Biochemist: A glutamate on one helix of this site is ringed by hydrogen bonds from a nanobody loop. The target is fumarase D from Shimwellia blattae, possibly just one domain: MAEKYVTLSSSEKGGHMDYRNHPLFPEMCRVIGQVVLEIHEFGLAPKSLVIAGMLRTTLAGKQHQLAPETRAAMEMAITLMAPPPDEAP

The starting nanobody, numbered sequentially like the target, is: QVQLQESGGGLVQAGGSLRLSCAASGSIADIYVLTWYRQAPGKQREWVATMSGSDAKLYASSVEGRFTLSRDNAKNTVYLQMNSLKPEDTAVYYCNLIQGRRGYWGQGTQVTVSS

Computed backbone of the complex, before any changes:
């Protein structure tokens, strides 16, 4: 994982996360892209909840086989793709 | 909503140790990413270490082998054990929590390493 300097953004007070400057951003993009392509190969639309669900399933079944950077990147992707539990109607 | 409070900083001689705490008040999700950053005067904030809810642990090359992440889930607290401290480790240390499509920052704790 490449070391990066991170600059605080003015939106942090609003609860918005600045994922573009996070050290995990490149690996997160890679794992999201891989999942999107898998969904496409199954003939399905890559909706956010489907992406999050597939990442959760992979973590549940394979986390000991995944590099730590990949596991953490998948967890970060899930935080972006799934709504918080207490925002449901 | 989550509030973070760092603690455990202080003045220590080179070669010494400190343990920082990042304590969370409020609801902590099972899926999260918690990151330690540090900022020295006149420098940009830099990444130090990252811990995830699945216990993934990542370290910057400048601290690997000297710093160790751990956690106490009963206290909603993540720890950064800092050994073999160097003057270059002098900075304000911040924790950042990402969960539920939101990011949260603590106020920081000062670490000063004298030669």
């Amino acid at each position: 994982m490449a070391e990066k300097y991170v600059t605080l953004s003015s939106s942090e007070k609003g609860g918005h996360m600045d994922y573009r400057n996070h050290p995990l951003f490149p690996e997160m993009c890679r794992v999201i892209g891989q999942v999107v392509l898998e969904i496409h190969e199954f003939g399905l639309a890559p909706k956010s909840l489907v992406i999050a669900g597939m990442l959760r399933t992979t973590l549940a079944g394979k986390q000991h086989q995944l590099a730590p950077e990949t596991r953490a990147a998948m967890e970060m992707a899930i935080t972006l793709m799934a709504p918080p539990p207490d925002e449901a109607p | 909503q989550v509030q973070l409070q760092e603690s455990g900083g202080g003045l220590v001689q080179a070669g010494g140790s400190l343990r920082l705490s990042c304590a969370a008040s409020g609801s902590i999700a099972d899926i999260y990413v918690l990151t330690w950053y540090r900022q020295a005067p006149g420098k940009q904030r830099e990444w130090v270490a990252t811990m995830s809810g699945s216990d993934a642990k990542l370290y910057a090359s400048s601290v690997e082998g000297r710093f160790t992440l751990s956690r106490d889930n009963a206290k909603n607290t993540v720890y950064l054990q800092m050994n073999s401290l160097k003057p270059e480790d002098t900075a304000v240390y911040y924790c950042n929590l990402i969960q539920g499509r939101r990011g949260y920052w603590g106020q920081g704790t000062q670490v000063t390493v004298s030669s």

How do they meet?

Structural biologist: Every structure and every change in binding here comes from computation, with nothing measured at the bench. That glutamate is the target's Glu75, held by the binder's CDR2. CDR1 lies along the same helix and reaches the target's His22, while CDR3 runs between target loops around Gly15 and Pro84. Each candidate is compared with the parent sequence, the best design so far.

Biochemist: What does Gly53Phe/Ser54Val/Arg102Lys do to the binder?

Structural biologist: Predicted affinity decreases sharply. In CDR2, both new residues keep backbone hydrogen bonds to the target's Glu75, but valine lacks the hydroxyl that also bonded it, a plausible cost. In CDR3, Lys102 trades the target's Gly15 for Glu87, and binder Arg101 loses its backbone bond to target Thr79.

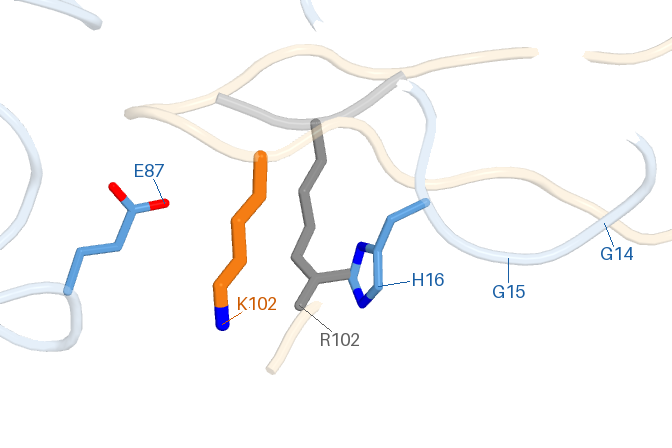
Arg102Lys near target Gly15, His16 and Glu87, with the old side chain gray, the new one orange and target residues blue. Only one of the repeated predictions is pictured each time, with dashes for its possible hydrogen bonds; the discussion ignores those that don't recur across predictions.

Biochemist: And Asp30Ala/Ile98Ser?

Structural biologist: Predicted binding is essentially unchanged. Asp30 in CDR1 only grazes the target's Arg56, so alanine gives up little. Ser98 in CDR3 keeps the target's Met17 and exchanges contact with His22 for a hydrogen bond to Thr79, perhaps an even trade.

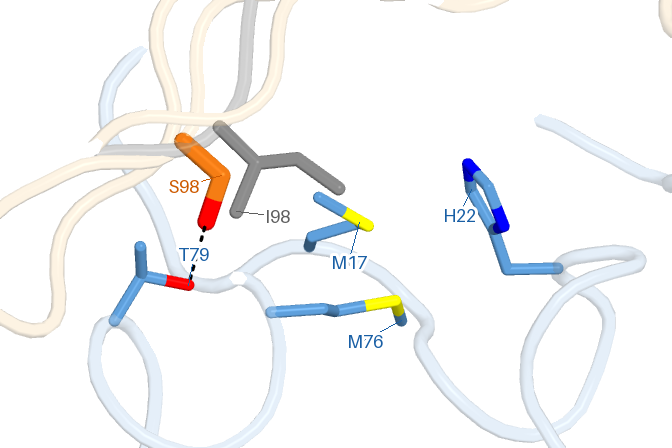
Ile98Ser among target Met17, His22, Met76 and Thr79.

Biochemist: What about Arg101Tyr/Arg102Gly in CDR3?

Structural biologist: It performs much like the parent sequence in silico. Tyr101 preserves the backbone bond to target Thr79 and spreads across Leu80 through Pro84, while Gly102 largely lets go of the target's Gly15. Neither positive charge appears essential here.

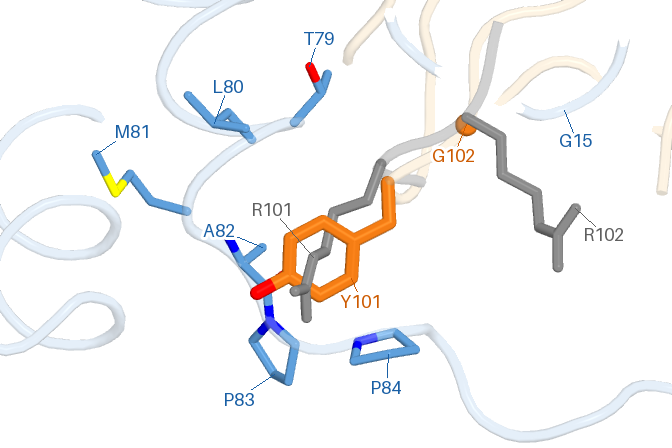
Arg101Tyr/Arg102Gly beside target Gly15 and Thr79 through Pro84.

Biochemist: How does Ser52Thr/Ile98Val/Gly100Asn fare?

Structural biologist: It is predicted to boost binding and becomes the parent sequence. Thr52 keeps serine's hydrogen bond to the target's Glu75 and, with an extra methyl, also rests against it. Val98 shifts from the target's His22 to Thr79, and Asn100 reaches Pro85. Binder Asp30 now forms a salt bridge with target Arg56, and binder Thr50 bonds to His22. No single swap can claim the gain.

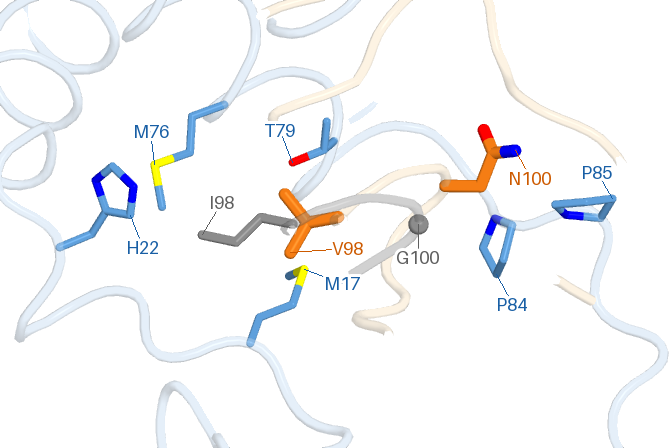
Ile98Val/Gly100Asn with target Met17, His22, Met76, Thr79, Pro84 and Pro85.

Biochemist: What happens with Tyr32Phe/Thr52Ser?

Structural biologist: Predicted affinity holds level, so the parent sequence stays. Either ring at CDR1 position 32 only skims the target, and Ser52 still bonds to the target's Glu75. The binder's Asp30 salt bridge and Thr50 contacts vanish, suggesting that neither they nor the methyl are decisive.

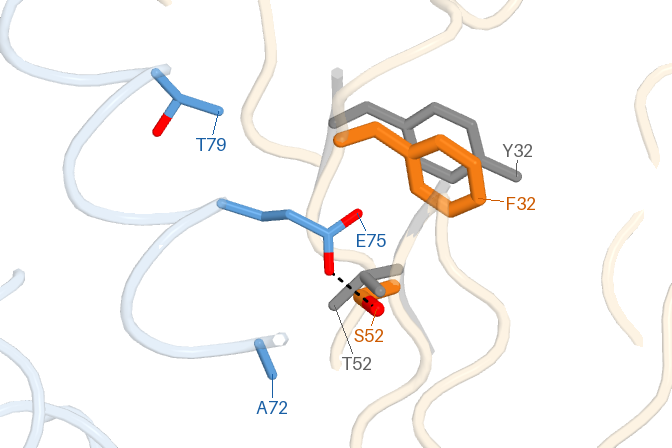
Tyr32Phe/Thr52Ser near target Ala72, Glu75 and Thr79.

Biochemist: And Gly53Tyr/Gly103Thr?

Structural biologist: This candidate underperforms in silico. Tyr53 keeps the backbone bond to target Glu75 without adding anything, and Thr103 in CDR3 gains contact with target Met17. The contacts don't explain the decline, though replacing glycines can strain a loop.

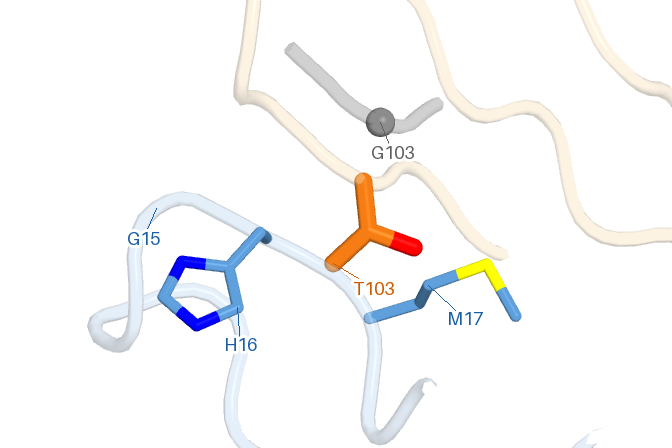
Gly103Thr beside target Gly15, His16 and Met17.

Biochemist: What comes of Val33Met/Gly53Lys/Leu58Trp?

Structural biologist: It is predicted to diminish binding greatly, and no reliable binding arrangement emerges. In the parent sequence, Val33 of CDR1 sits against the target's Glu75 and Met76, and Leu58 of CDR2 against Leu24, Pro68 and Glu69. Every swap adds bulk, so crowding is possible, but unconfirmed.

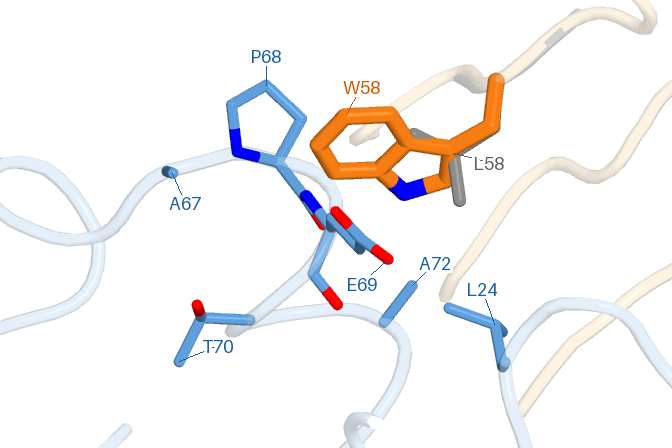
Leu58Trp overlaid on the parent sequence's pose, near target Leu24, Pro68, Glu69 and Ala72.

Biochemist: How about Thr50His/Gly53Asn/Gly103Ile?

Structural biologist: Predicted affinity decreases steeply. His50 in CDR2 leaves the target's His22 for Leu24, and binder Thr35 loses its His22 bond too. Asn53 bonds to target Glu75, but no longer through its backbone, while Ile103 hardly engages. Disturbing both polar sites may be the cost.

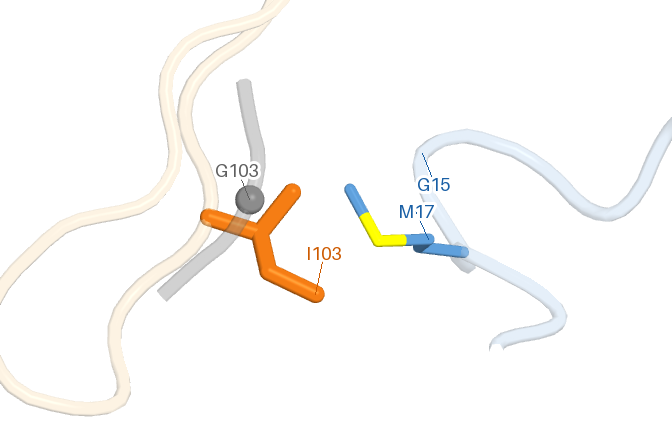
Gly103Ile near target Gly15 and Met17.

Biochemist: What does Gly53Ser/Val98Tyr bring?

Structural biologist: It outperforms the parent sequence in silico and takes its place. Ser53 keeps the backbone bond to the target's Glu75 and adds a hydroxyl bond, which suits a carboxylate. Where valine meets only the target's Met17 and Thr79, Tyr98 also covers His22 and Met76 and bonds to the backbone of Asp18. A ring with a polar tip plausibly fits this mixed surface, though either swap could drive the gain.

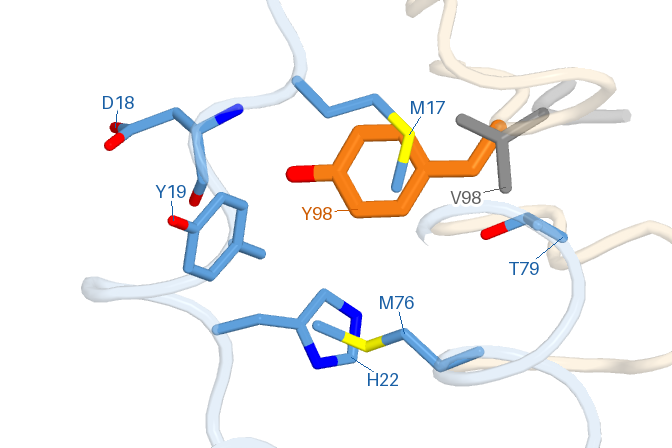
Val98Tyr among target Met17, Asp18, Tyr19, His22, Met76 and Thr79.

Biochemist: And Thr35Leu/Arg101Lys?

Structural biologist: Predicted affinity decreases. Leucine cannot make the hydrogen bond from CDR1 to the target's His22. Lys101 keeps its backbone bond to target Thr79 but exchanges Leu80, Pro83 and Pro84 for Ala82. The binder also shifts, and its Tyr98 loses the bond to target Asp18, so the effect seems to spread beyond the swaps.

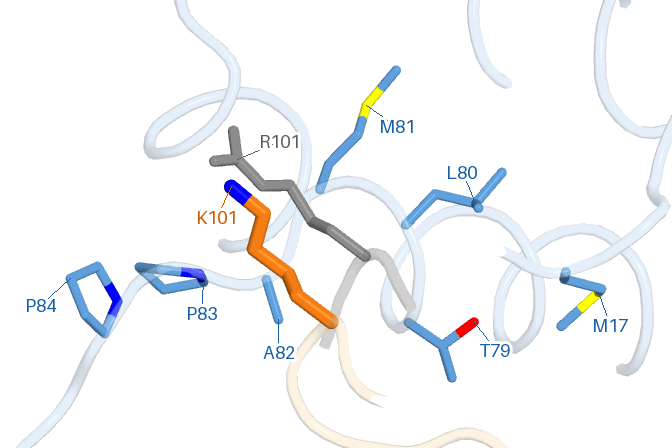
Arg101Lys with target Met17 and Thr79 through Pro84.

Biochemist: What about Tyr98Asn/Arg101Ser?

Structural biologist: Predicted binding scarcely moves, and the parent sequence stands. Asn98 retains only the target's Met17, while Ser101 keeps the Thr79 bond and adds bonds to the target backbone at Leu80 and Ala82. Those may compensate, or the tyrosine may matter less than its contacts suggest.

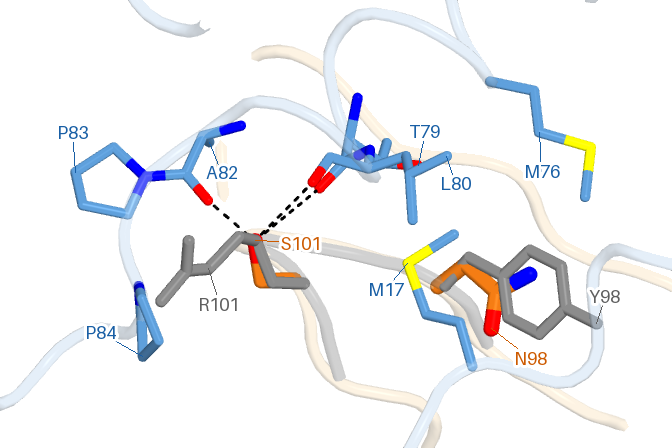
Tyr98Asn/Arg101Ser near target Met17, Met76, Thr79, Leu80 and Ala82 through Pro84.

Biochemist: How does Leu58Gln/Asn100Pro/Tyr104Met do?

Structural biologist: It underperforms heavily in silico, with no trustworthy placement on the target. The swaps alter residues that lie against the target's Leu24 and Pro68, its Pro84 and Pro85, and its Gly14, respectively. Glutamine is more polar than leucine, and proline constrains CDR3, but the cause is unresolved.

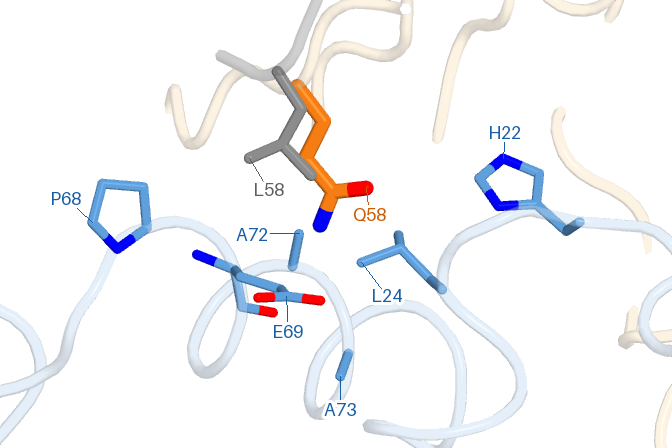
Leu58Gln overlaid on the parent sequence's pose, near target His22, Leu24, Pro68, Glu69 and Ala72.

Biochemist: And Thr35Ile/Leu58Asn/Tyr98Trp?

Structural biologist: These swaps are predicted to diminish binding severely. Ile35 touches the target's His22 without bonding to it, and Asn58 loses the nonpolar partners Leu24 and Pro68. Trp98 abandons tyrosine's site for target Leu80, perhaps because it is too large. Binder Gly103 also loses a backbone bond to target Gly15.

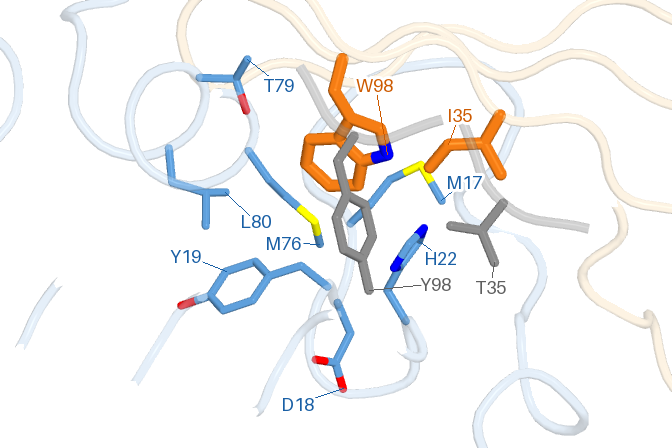
Thr35Ile/Tyr98Trp with target Met17, Asp18, Tyr19, His22, Met76, Thr79 and Leu80.

Biochemist: What follows from Asp30Ser/Tyr98Ile/Asn100Arg?

Structural biologist: Predicted affinity decreases. Ser30 forfeits the salt bridge to the target's Arg56, and Ile98 keeps only Met17. Arg100 gains a salt bridge to target Glu87 but leaves Pro85. The new charge pair apparently cannot offset the combined losses.

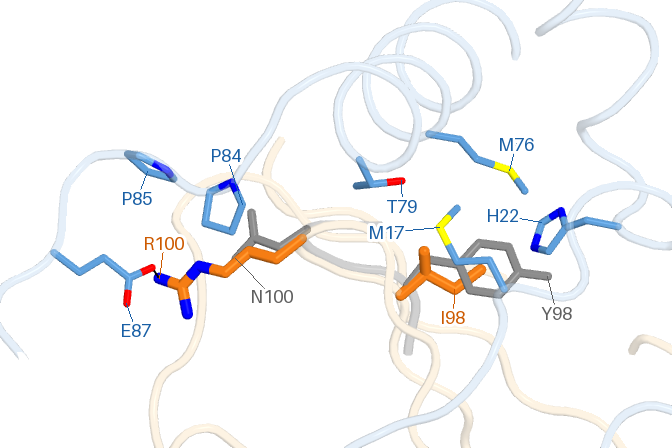
Tyr98Ile/Asn100Arg near target Met17, His22, Met76, Thr79, Pro84, Pro85 and Glu87.

Biochemist: And Ser54Pro/Arg101Leu?

Structural biologist: Predicted affinity decreases dramatically, and the complex has no dependable model. Ser54 bonds to the target's Arg71 and Glu75, and proline has neither a hydroxyl nor a backbone NH to donate. Since position 101 accepts tyrosine and serine in other candidates, proline is the likelier cause, though leucine is not cleared.

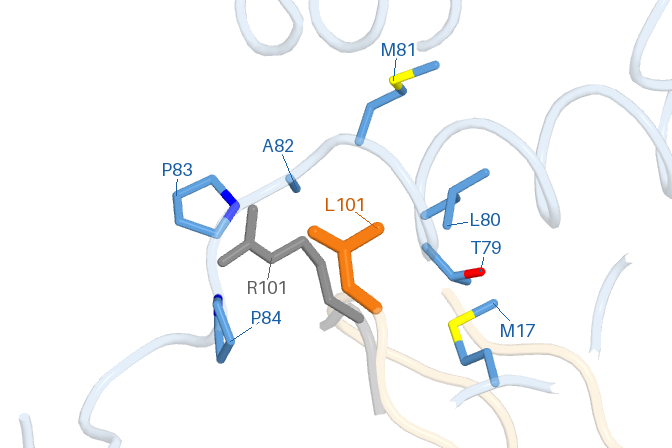
Arg101Leu overlaid on the parent sequence's pose, beside target Met17 and Thr79 through Pro84.

Biochemist: What of Val33Leu/Tyr98Leu/Gln99Glu?

Structural biologist: The candidate underperforms in silico. Leu33 keeps the target's Glu75 and Met76, and CDR3 position 99 stays peripheral. Leu98 retains only target Met17, while binder Thr35 loses its bond and Thr50 its packing with target His22. A looser hold around that histidine may be responsible.

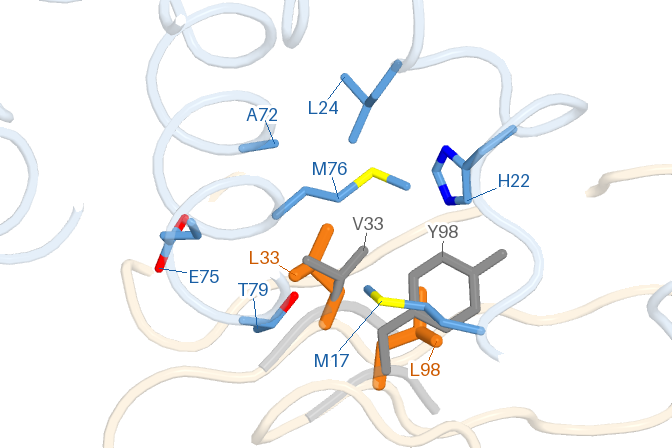
Val33Leu/Tyr98Leu among target Met17, His22, Leu24, Ala72, Glu75, Met76 and Thr79.

Biochemist: How does Tyr32His/Tyr104Phe compare?

Structural biologist: Predicted binding stays about even, so neither swap is kept. His32 only brushes the target's Thr79, as tyrosine does. Phe104 keeps target Gly14 and adds Lys13, so both tyrosine hydroxyls look dispensable.

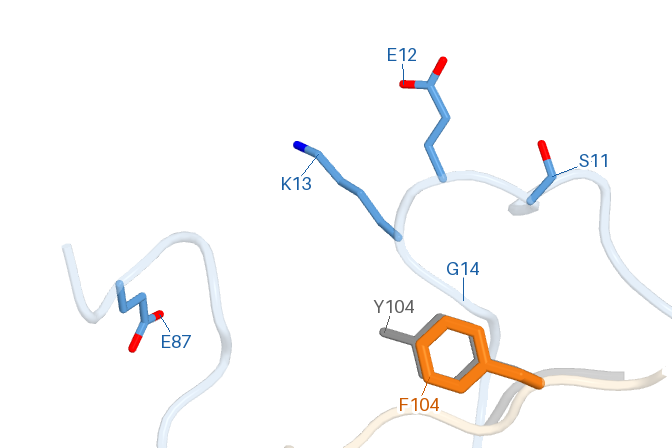
Tyr104Phe beside target Ser11 through Gly14 and Glu87.

Biochemist: And Ala56Gly/Asn100Arg?

Structural biologist: The pair is predicted to diminish binding substantially. Without alanine's methyl, CDR2 position 56 loses the target's Pro68, Arg71 and Ala72, and binder Leu58 slips off Pro68. Arg100 gives up firm contact with the target's Pro84 and Pro85, this time without a salt bridge. Either loss could matter.

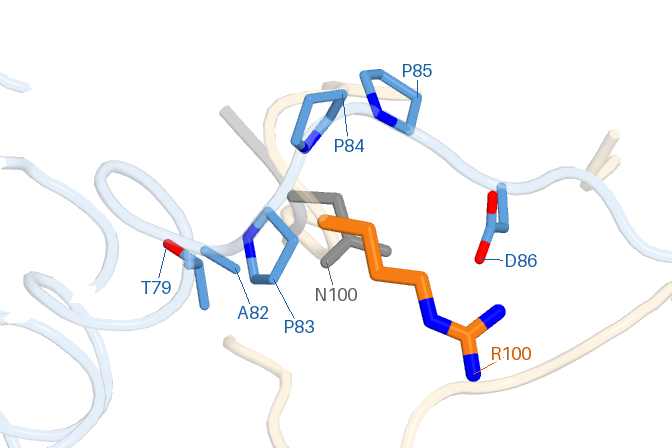
Asn100Arg near target Thr79, Ala82 and Pro83 through Asp86.

Biochemist: Which design comes out best overall?

Structural biologist: The one carrying Ser52Thr/Gly53Ser/Ile98Tyr/Gly100Asn relative to the start, which it far outperforms in silico, with a confidently modelled interface: QVQLQESGGGLVQAGGSLRLSCAASGSIADIYVLTWYRQAPGKQREWVATMTSSDAKLYASSVEGRFTLSRDNAKNTVYLQMNSLKPEDTAVYYCNLYQNRRGYWGQGTQVTVSS

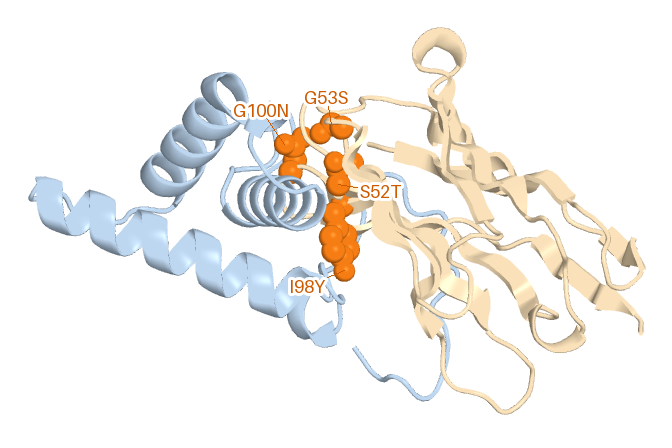
The final complex, with the target pale blue, the binder pale orange and side chains that differ from the start as orange spheres.

Biochemist: So what does this target want from a binder?

Structural biologist: The predictions favor small hydroxyl side chains at binder positions 52 to 54, sharing the target's Glu75 with backbone hydrogen bonds. Around it they favor compact nonpolar residues: Ile31 and Val33 on the helix, Ala56 and Leu58 near the target's Pro68. The target's His22 seems to want a small polar partner, binder Thr35.

In CDR3, they favor Tyr98 across the target's Met17, His22 and Met76, though asparagine holds level alongside Ser101. Asn100 meets the target's prolines, and the backbones of binder residues 101 and 103 pair with target Thr79 and Gly15. Binder positions 32, 102 and 104 look more permissive.

The things to avoid are larger side chains than serine at 53, loss of the hydroxyl at 35 or 54, glycine at 56, polar or bulky replacements for Leu58, arginine at 100, branched residues at 103 and new prolines in these loops. Every candidate combines swaps, so each of these preferences is an inference from predicted binding.